Researcher: The target is the appendage platform domain of the coatomer beta subunit, a eukaryotic protein of the COPI coat that shapes transport vesicles. The binder is a 65-residue minibinder.
Target: MGDLKLVERPQNYTLAPESSKQIKANIKVSSTETGVIFGNIVYETSNVLERTVVVLNDIHIDIMDYISPAVCSDTAFRTMWAEFEWENKVAVNTVIQDEKEFLNHIIKSINMKCLTAPSALDGECGFLAANLYAKSIFGEDALVNLSIEKQADGKLSGYIRIRSKTQGIALSLGDKITLKQKGGR
Starting binder: EEELLKRANFNGSKEERLDFIESLFGMLATSLNNKRKRELLKLYKSFDGKDAKEMADRLFKIAYQ

Backbone model:
Amino acid sequence: MGDLKLVERPQNYTLAPESSKQIKANIKVSSTETGVIFGNIVYETSNVLERTVVVLNDIHIDIMDYISPAVCSDTAFRTMWAEFEWENKVAVNTVIQDEKEFLNHIIKSINMKCLTAPSALDGECGFLAANLYAKSIFGEDALVNLSIEKQADGKLSGYIRIRSKTQGIALSLGDKITLKQKGGR
Amino acid sequence: EEELLKRANFNGSKEERLDFIESLFGMLATSLNNKRKRELLKLYKSFDGKDAKEMADRLFKIAYQ
Repeated sequence: MGDLKLVERPQNYTLAPESSKQIKANIKVSSTETGVIFGNIVYETSNVLERTVVVLNDIHIDIMDYISPAVCSDTAFRTMWAEFEWENKVAVNTVIQDEKEFLNHIIKSINMKCLTAPSALDGECGFLAANLYAKSIFGEDALVNLSIEKQADGKLSGYIRIRSKTQGIALSLGDKITLKQKGGR
Repeated sequence: EEELLKRANFNGSKEERLDFIESLFGMLATSLNNKRKRELLKLYKSFDGKDAKEMADRLFKIAYQ
């Protein structure tokens, strides 16, 4: 079962007046899940002798926190592409009108590696296709195939297909891509 | 290789056949130069939803020549 777990025990610190301390903590996850991390600081001062609680802002965990760019061969990618049962298909919907600019935007928006050789990414024929690949921290493969075409009016159309053995990865990547592809923010 | 056809539904609905050919086209195009991509795109655009097996075979021929 997947959940988020703090690796370290909470520690106590003593600060001099008007000083500061940065604290880092590690989180262990057992599956690919999104979640929210809550926290409090409880402190006492020597002259008050009572506890004060500071409620921290929530920290949200999404799919981008679980996957990292990875490499595999074209053959391995295509084998997985044919075998994976979960597919999410996102229609291209963007204000970006240049094929390479759009591809670069997608790559920057998600934690995936473009496996397609630069020679195949020319795009001068008005069409561009690319394969993106990532692995989760649990070794789960995430596959993206992007296919875009410039229309007569100059707008891009096409599809971004996501495949995975895990339905959650396919859905979550699709949601992230749907949001990020628009190019407005 | 023919592994890309592993889950083909050549006897499915017209939408399923179109969707499969669309996905195959996108995958094959990732390894082609502009000349071959133009050939592949032209062939793909001619697909009317019939004879998906034949279309797949023709797409493979362009991609692997």
Where on the target does the binder sit?

Modeller: It covers a helix around Asp74 to Glu83, neighbouring strands that carry Glu87, Lys89, Phe127, Asn131, Glu149 and Arg161, and a loop at Asp122 to Cys125. The site mixes oily patches with charges of both signs. The structures and the binding outcomes discussed here are all computed, not measured in an experiment.

Researcher: Start with p.Phe25Asp. Binder Phe25 sits on helix 2, against target Phe127. What does an acid do there?

Modeller: It is expected to be a much weaker binder, so the starting sequence remains the working design. Phe25 rests its ring on Phe127; Asp25 hardly reaches it. Binder Lys37 and Leu41 move onto Phe127, but that doesn't rescue the design. Probably a charged side chain is a poor partner for an oily ring.

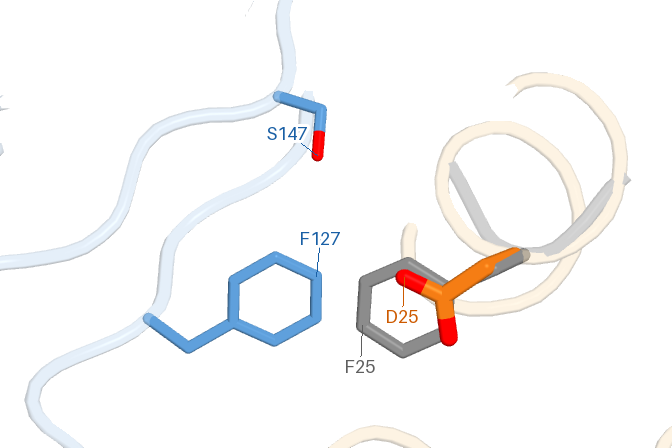
p.Phe25Asp beside target Phe127 and Ser147, with the old side chain in gray, the new one in orange and the target's residues in blue. Dashes in these pictures mark polar contacts in a single prediction; the text goes by what most predictions agree on, which may be fewer bonds.

Researcher: Next, p.Arg7Tyr, in the loop after helix 1. Arg7 lies along target Ala82 and Glu85.

Modeller: The model ranks it level with the working design, which stays unchanged. The arginine side chain hydrogen-bonds to the backbone of Ala82 and Phe84. Tyr7 gives up those bonds but lies against Ala82 and Glu83. The tyrosine's broad surface may make up for the lost bonds.

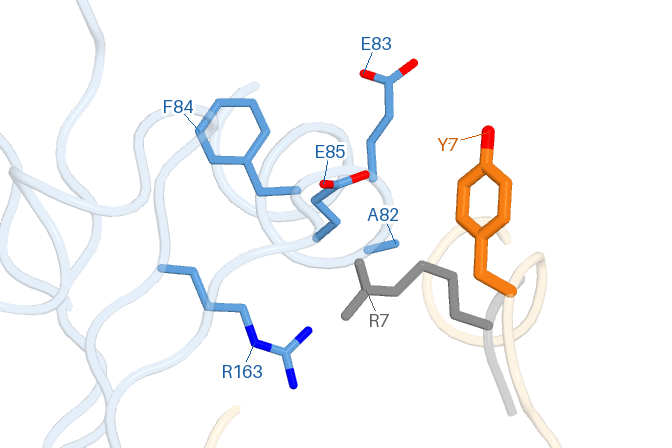
p.Arg7Tyr beside target Ala82, Glu83, Phe84, Glu85 and Arg163.

Researcher: Now p.Asn34Leu, at the start of helix 3, where Asn34 meets target Asp122.

Modeller: No real change is predicted, and the mutation is not carried forward. Asn34 has a hydrogen bond to Asp122 and touches it closely. Leu34 cannot make that bond, but it nestles against Gly123 and Cys125, while binder Arg38 picks up a hydrogen bond to the backbone of Glu124. One kind of contact seems to pay for the other.

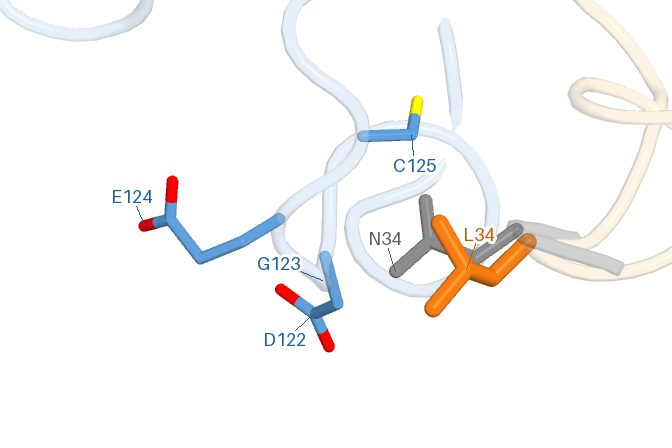
p.Asn34Leu beside target Asp122, Gly123, Glu124 and Cys125.

Researcher: The next design has two mutations on helix 2: p.Asp19Pro and p.Ser31Arg. Asp19 faces target Lys89 and Arg161; Ser31 bonds to Arg78.

Modeller: By the model, this pair is far less likely to bind, and the working design stands. Asp19 forms salt bridges with Lys89 and Arg161, despite lying near the like-charged Glu87. Neither new residue settles into a dependable position. Proline disfavors the middle of a helix, and Arg31 would bring positive charge towards Arg78, so either could be at fault; the pair can't separate them.

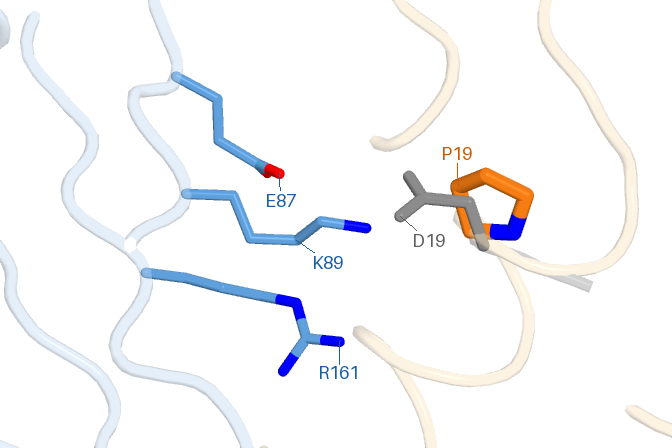
p.Asp19Pro beside target Glu87, Lys89 and Arg161.

Researcher: Another pair: p.Glu22Gly on helix 2 and p.Leu32Asn in the loop after it. Glu22 lies near target Lys89, Tyr159 and Arg161; Leu32 only grazes Ala120.

Modeller: Together they rank lower, and neither is kept. Glu22 has salt bridges to Lys89 and Arg161 and lies against Tyr159; Gly22 has no side chain to do any of this. Asn32 does settle on Ala120, and binder Ser23 gains bonds to Trp81 and Arg163. Losing the acid is a likely cause, though the pairing leaves that unproven.

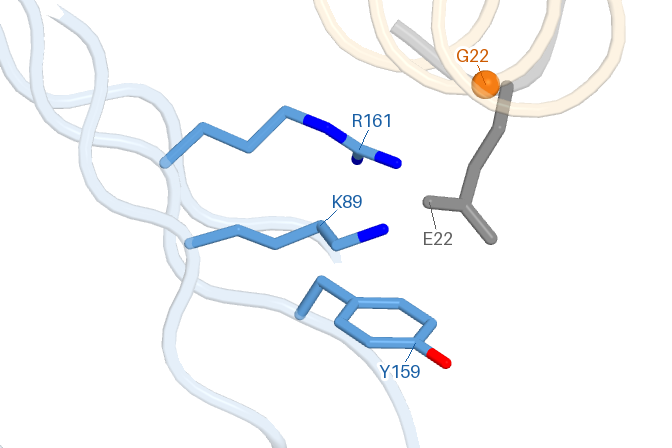
p.Glu22Gly beside target Lys89, Tyr159 and Arg161.

Researcher: What about p.Ser23Lys, one residue along, where Ser23 touches target Arg161?

Modeller: That mutation is expected to hurt, so serine stays. Lys23 does gain a salt bridge with Glu87, but its positive charge also sits close to Arg161 and Arg163. Repulsion from the two arginines plausibly outweighs the one new attraction.

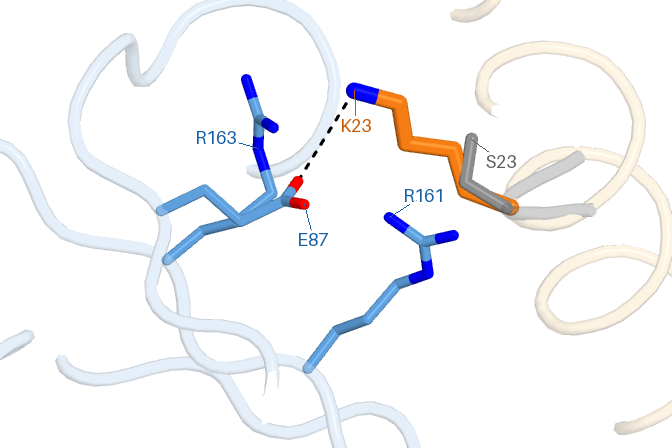
p.Ser23Lys beside target Glu87, Arg161 and Arg163.

Researcher: Two larger side chains come next on helix 2: p.Leu28Trp and p.Ala29Ile. Leu28 only skims target Arg78, and Ala29 lies on Phe127.

Modeller: This design is computed to be strongly unfavorable, and the working design is unchanged. Trp28 still only skims Arg78, and Ile29 still lies on Phe127, so the extra bulk earns little at its own positions. Elsewhere, binder Asn34 loses its contacts with Asp122. Crowding is a reasonable suspicion, but the two mutations can't be told apart.

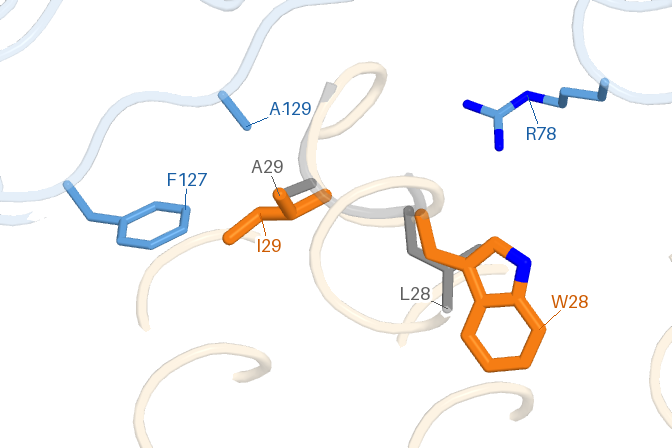
p.Leu28Trp and p.Ala29Ile beside target Arg78, Phe127 and Ala129.

Researcher: Then p.Met27Thr. Met27 is on helix 2 and reaches target Phe77, Arg78, Trp81, Asn131 and Asn145.

Modeller: It is expected to be a weaker binder, and methionine is retained. Thr27 keeps only the contact with Trp81, and the hydrogen bond from the backbone of residue 27 to Arg78 goes too. Threonine is shorter and more polar, so it probably can't fill the same space.

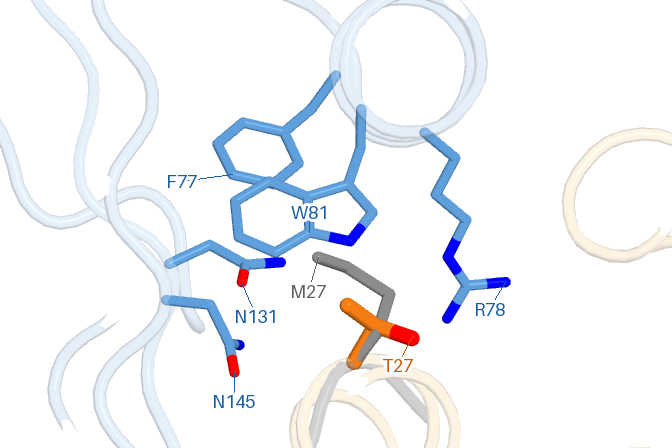
p.Met27Thr beside target Phe77, Arg78, Trp81, Asn131 and Asn145.

Researcher: Back to position 25, with p.Phe25Leu this time, again facing target Phe127.

Modeller: This one ranks higher, and it becomes the working design. Leu25 still covers Phe127. Binder Leu41 now reaches that ring as well, and the Lys37 side chain adds a hydrogen bond to its backbone. Leucine stays oily, unlike aspartate, and its smaller size may leave more room for these neighbours.

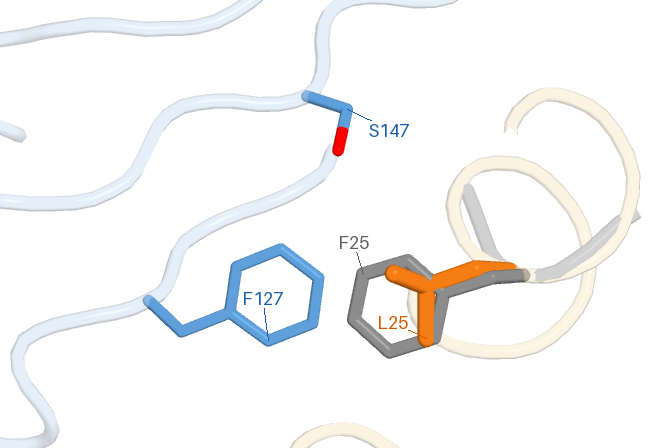
p.Phe25Leu beside target Phe127 and Ser147.

Researcher: On top of p.Phe25Leu, try p.Leu18Glu. Leu18 is on helix 2 but has no steady contact with the target.

Modeller: The model makes it less likely to bind, so Leu18 remains. Glu18 has no steady target contact either, and binder Arg7 even gains a bond to the backbone of Phe84. The contacts therefore don't explain the drop. Leu18 may matter to the binder's own packing, where a charge would be unwelcome.

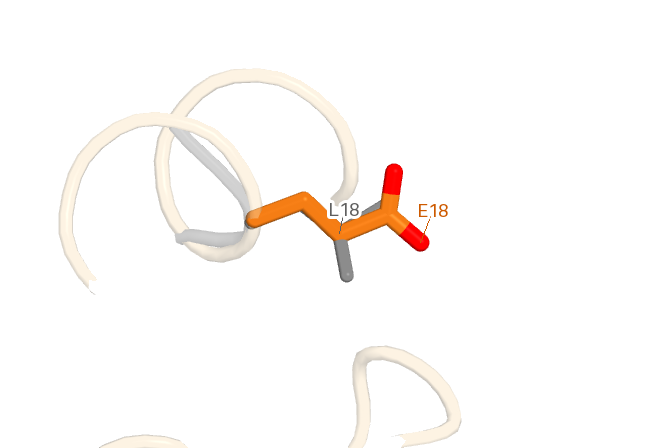
p.Leu18Glu, with no target residue close enough to be drawn.

Researcher: p.Gly26Leu follows. Gly26 is on helix 2, and its backbone hydrogen-bonds to target Asn145.

Modeller: The prediction is a much weaker binder; glycine stays. Leu26 finds no dependable position, and the bond to Asn145 is no longer seen. A likely reason is size: glycine lets the helix lie close, and leucine needs space that may not be there.

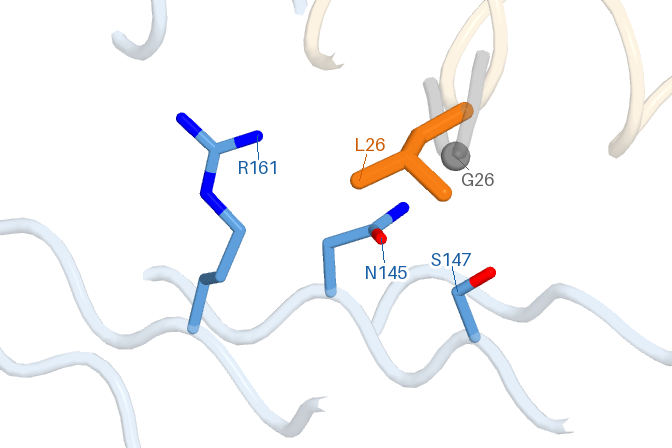
p.Gly26Leu beside target Asn145, Ser147 and Arg161.

Researcher: A pair of glutamines now: p.Glu22Gln and p.Lys37Gln. Glu22 pairs with target Lys89 and Arg161; Lys37, on helix 3, lies by Ala120, Cys125 and Phe127.

Modeller: The pair is computed to be unfavorable and goes no further. Gln22 still touches Tyr159 and hydrogen-bonds to Ser147 and Arg161, but its salt bridges are gone. Gln37 keeps its bond to the backbone of Ala120 and loses the one to Phe127, along with the contact on Cys125. Lost charge at 22 and shorter reach at 37 could each contribute.

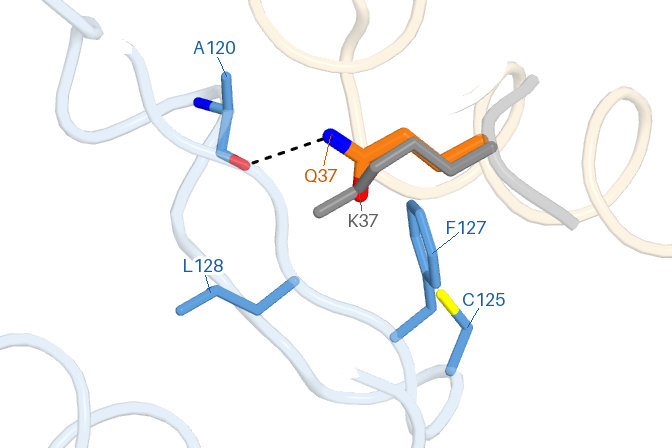
p.Lys37Gln beside target Ala120, Cys125, Phe127 and Leu128.

Researcher: So what does p.Lys37Ile do by itself?

Modeller: It is expected to hurt badly, and lysine is kept. The Lys37 side chain bonds to the backbone of Ala120 and Phe127; an isoleucine side chain can't hydrogen-bond at all, and here it has no settled position. Losing those bonds is the simplest explanation.

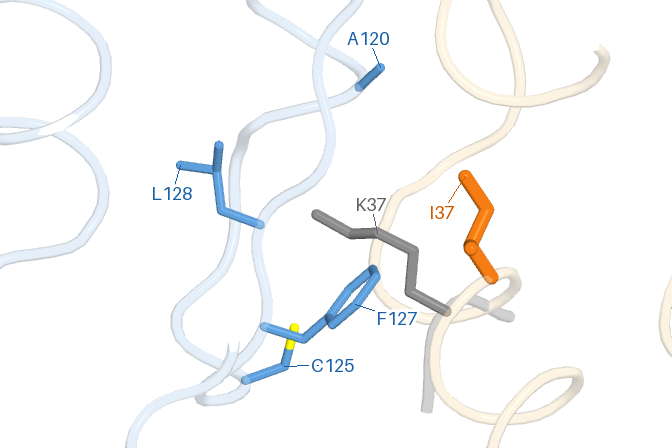
p.Lys37Ile beside target Ala120, Cys125, Phe127 and Leu128.

Researcher: Next, p.Leu4Met on helix 1 with p.Glu22Asp on helix 2. Leu4 brushes target Arg78, Trp81 and Ala82.

Modeller: This design ranks lower, and the working design holds. Met4 settles more firmly on Arg78. Asp22 keeps the salt bridge with Arg161 but loses Lys89 and Tyr159. Aspartate has the right charge on a shorter side chain, which may be why it falls short, though the methionine can't be ruled out.

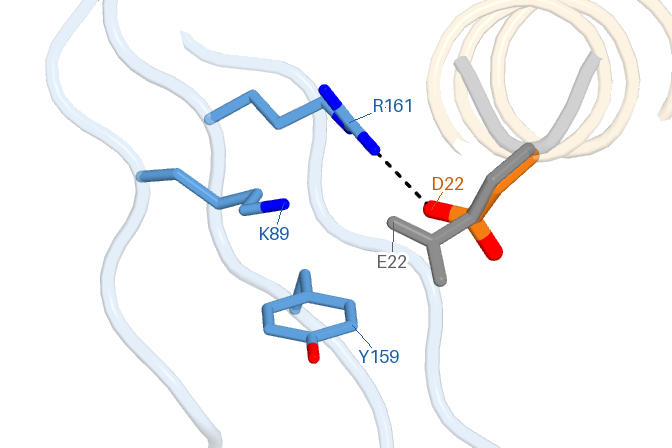
p.Glu22Asp beside target Lys89, Tyr159 and Arg161.

Researcher: Consider p.Ser31Thr alone, at the end of helix 2, where Ser31 bonds to target Arg78.

Modeller: It is predicted to come out about even, so the working design keeps its serine. Thr31 loses the bond and only grazes Asp74, Arg78 and Ala120. The two side chains are similar in size and polarity, which fits the small effect.

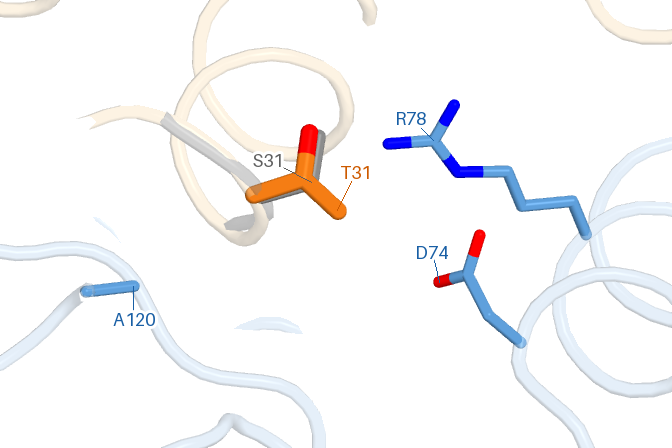
p.Ser31Thr beside target Asp74, Arg78 and Ala120.

Researcher: Then p.Met27Asp together with p.Leu28Tyr, both on helix 2 near target Arg78.

Modeller: They are predicted to make a weaker binder, and neither is adopted. Asp27 gains a salt bridge with Arg78 but gives up the oily contacts with Phe77 and Trp81. Tyr28 touches Arg78 no better than leucine does. One salt bridge probably doesn't repay the lost oily surface, though Tyr28 may share the blame.

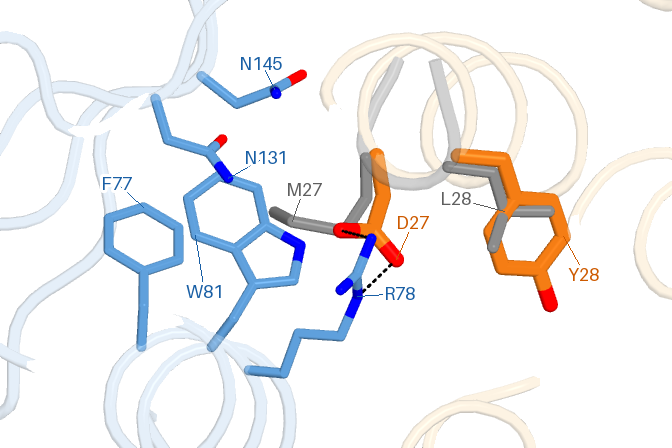
p.Met27Asp and p.Leu28Tyr beside target Phe77, Arg78, Trp81, Asn131 and Asn145.

Researcher: p.Ser31Thr returns, now with p.Glu1Pro at the binder's very first residue, which has no steady target contact.

Modeller: The pair is expected to be a much stronger binder, and both mutations enter the working design. Thr31 keeps the hydrogen bond to Arg78 this time, while Pro1 touches nothing on the target. Since p.Ser31Thr alone changes little, the gain points to p.Glu1Pro or to the combination. The contacts don't show why.

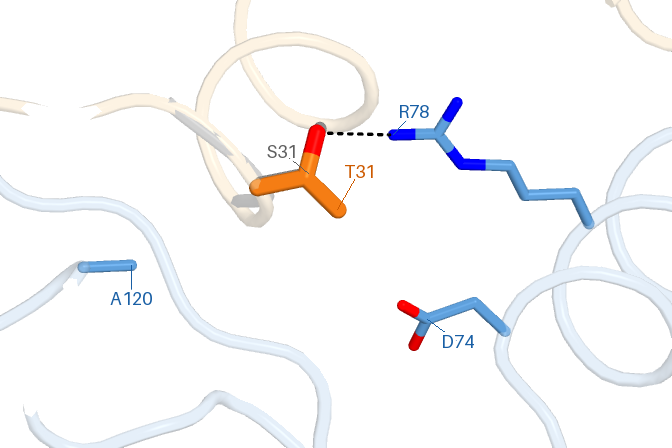
p.Ser31Thr, from the design that also has p.Glu1Pro, beside target Asp74, Arg78 and Ala120.

Researcher: On that background, p.Leu28Phe and p.Lys37Ser. Leu28 skims target Arg78, and Lys37 bonds to the backbone of Ala120 and Phe127.

Modeller: The model rates this far less likely to bind, and both are dropped. Neither new residue takes up a reliable position. Serine is much too short to replace lysine's reach, which is a plausible cause, but Phe28 may add to the damage.

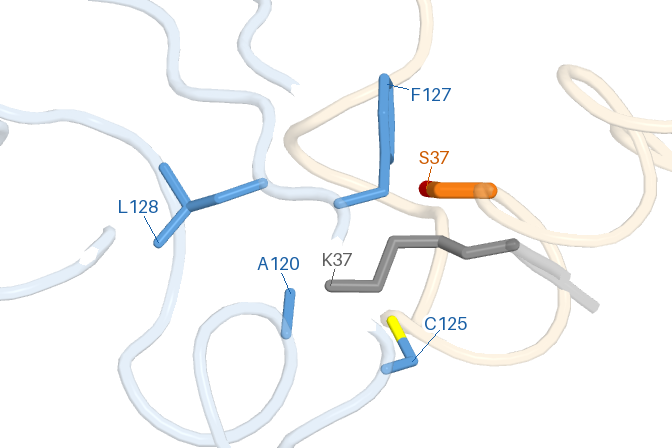
p.Lys37Ser beside target Ala120, Cys125, Phe127 and Leu128.

Researcher: Which design stands at the end?

Modeller: The best-ranked design carries p.Glu1Pro, p.Phe25Leu and p.Ser31Thr, and is predicted to bind far better than the starting one.
Final binder: PEELLKRANFNGSKEERLDFIESLLGMLATTLNNKRKRELLKLYKSFDGKDAKEMADRLFKIAYQ

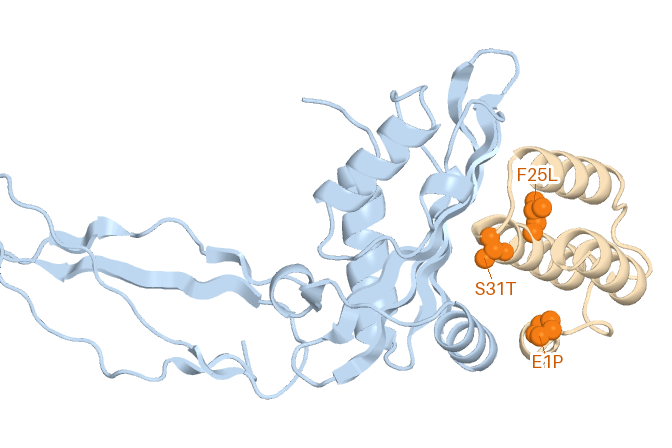
The whole final complex, with the target in pale blue, the binder in pale orange and the side chains that differ from the start as orange spheres.

Researcher: What, then, does this target want from a binder?

Modeller: The predictions favor an oily, uncharged side chain at position 25 against target Phe127, with leucine ahead of phenylalanine and aspartate far behind. Position 27 wants methionine's long, oily reach among Phe77, Trp81 and their neighbours; threonine falls short, as does aspartate in a pair. Position 26 should stay glycine rather than take on leucine's bulk.

Facing Lys89 and Arg161, acids suit positions 19 and 22. Every replacement of Glu22 ranks lower, even aspartate, but always alongside another mutation. Avoid adding positive charge at 23, near Arg161 and Arg163. Position 37 wants lysine, whose side chain reaches the backbone of Ala120 and Phe127: isoleucine ranks far lower alone, and glutamine and serine rank lower in pairs.

Positions 7 and 34 tolerate the one change tried at each, and 31 accepts serine or threonine. Larger, aromatic residues at 28 appear only in losing pairs, so caution is fair there. Finally, look beyond the contacts: Leu18, and perhaps residue 1, seem to matter without touching the target.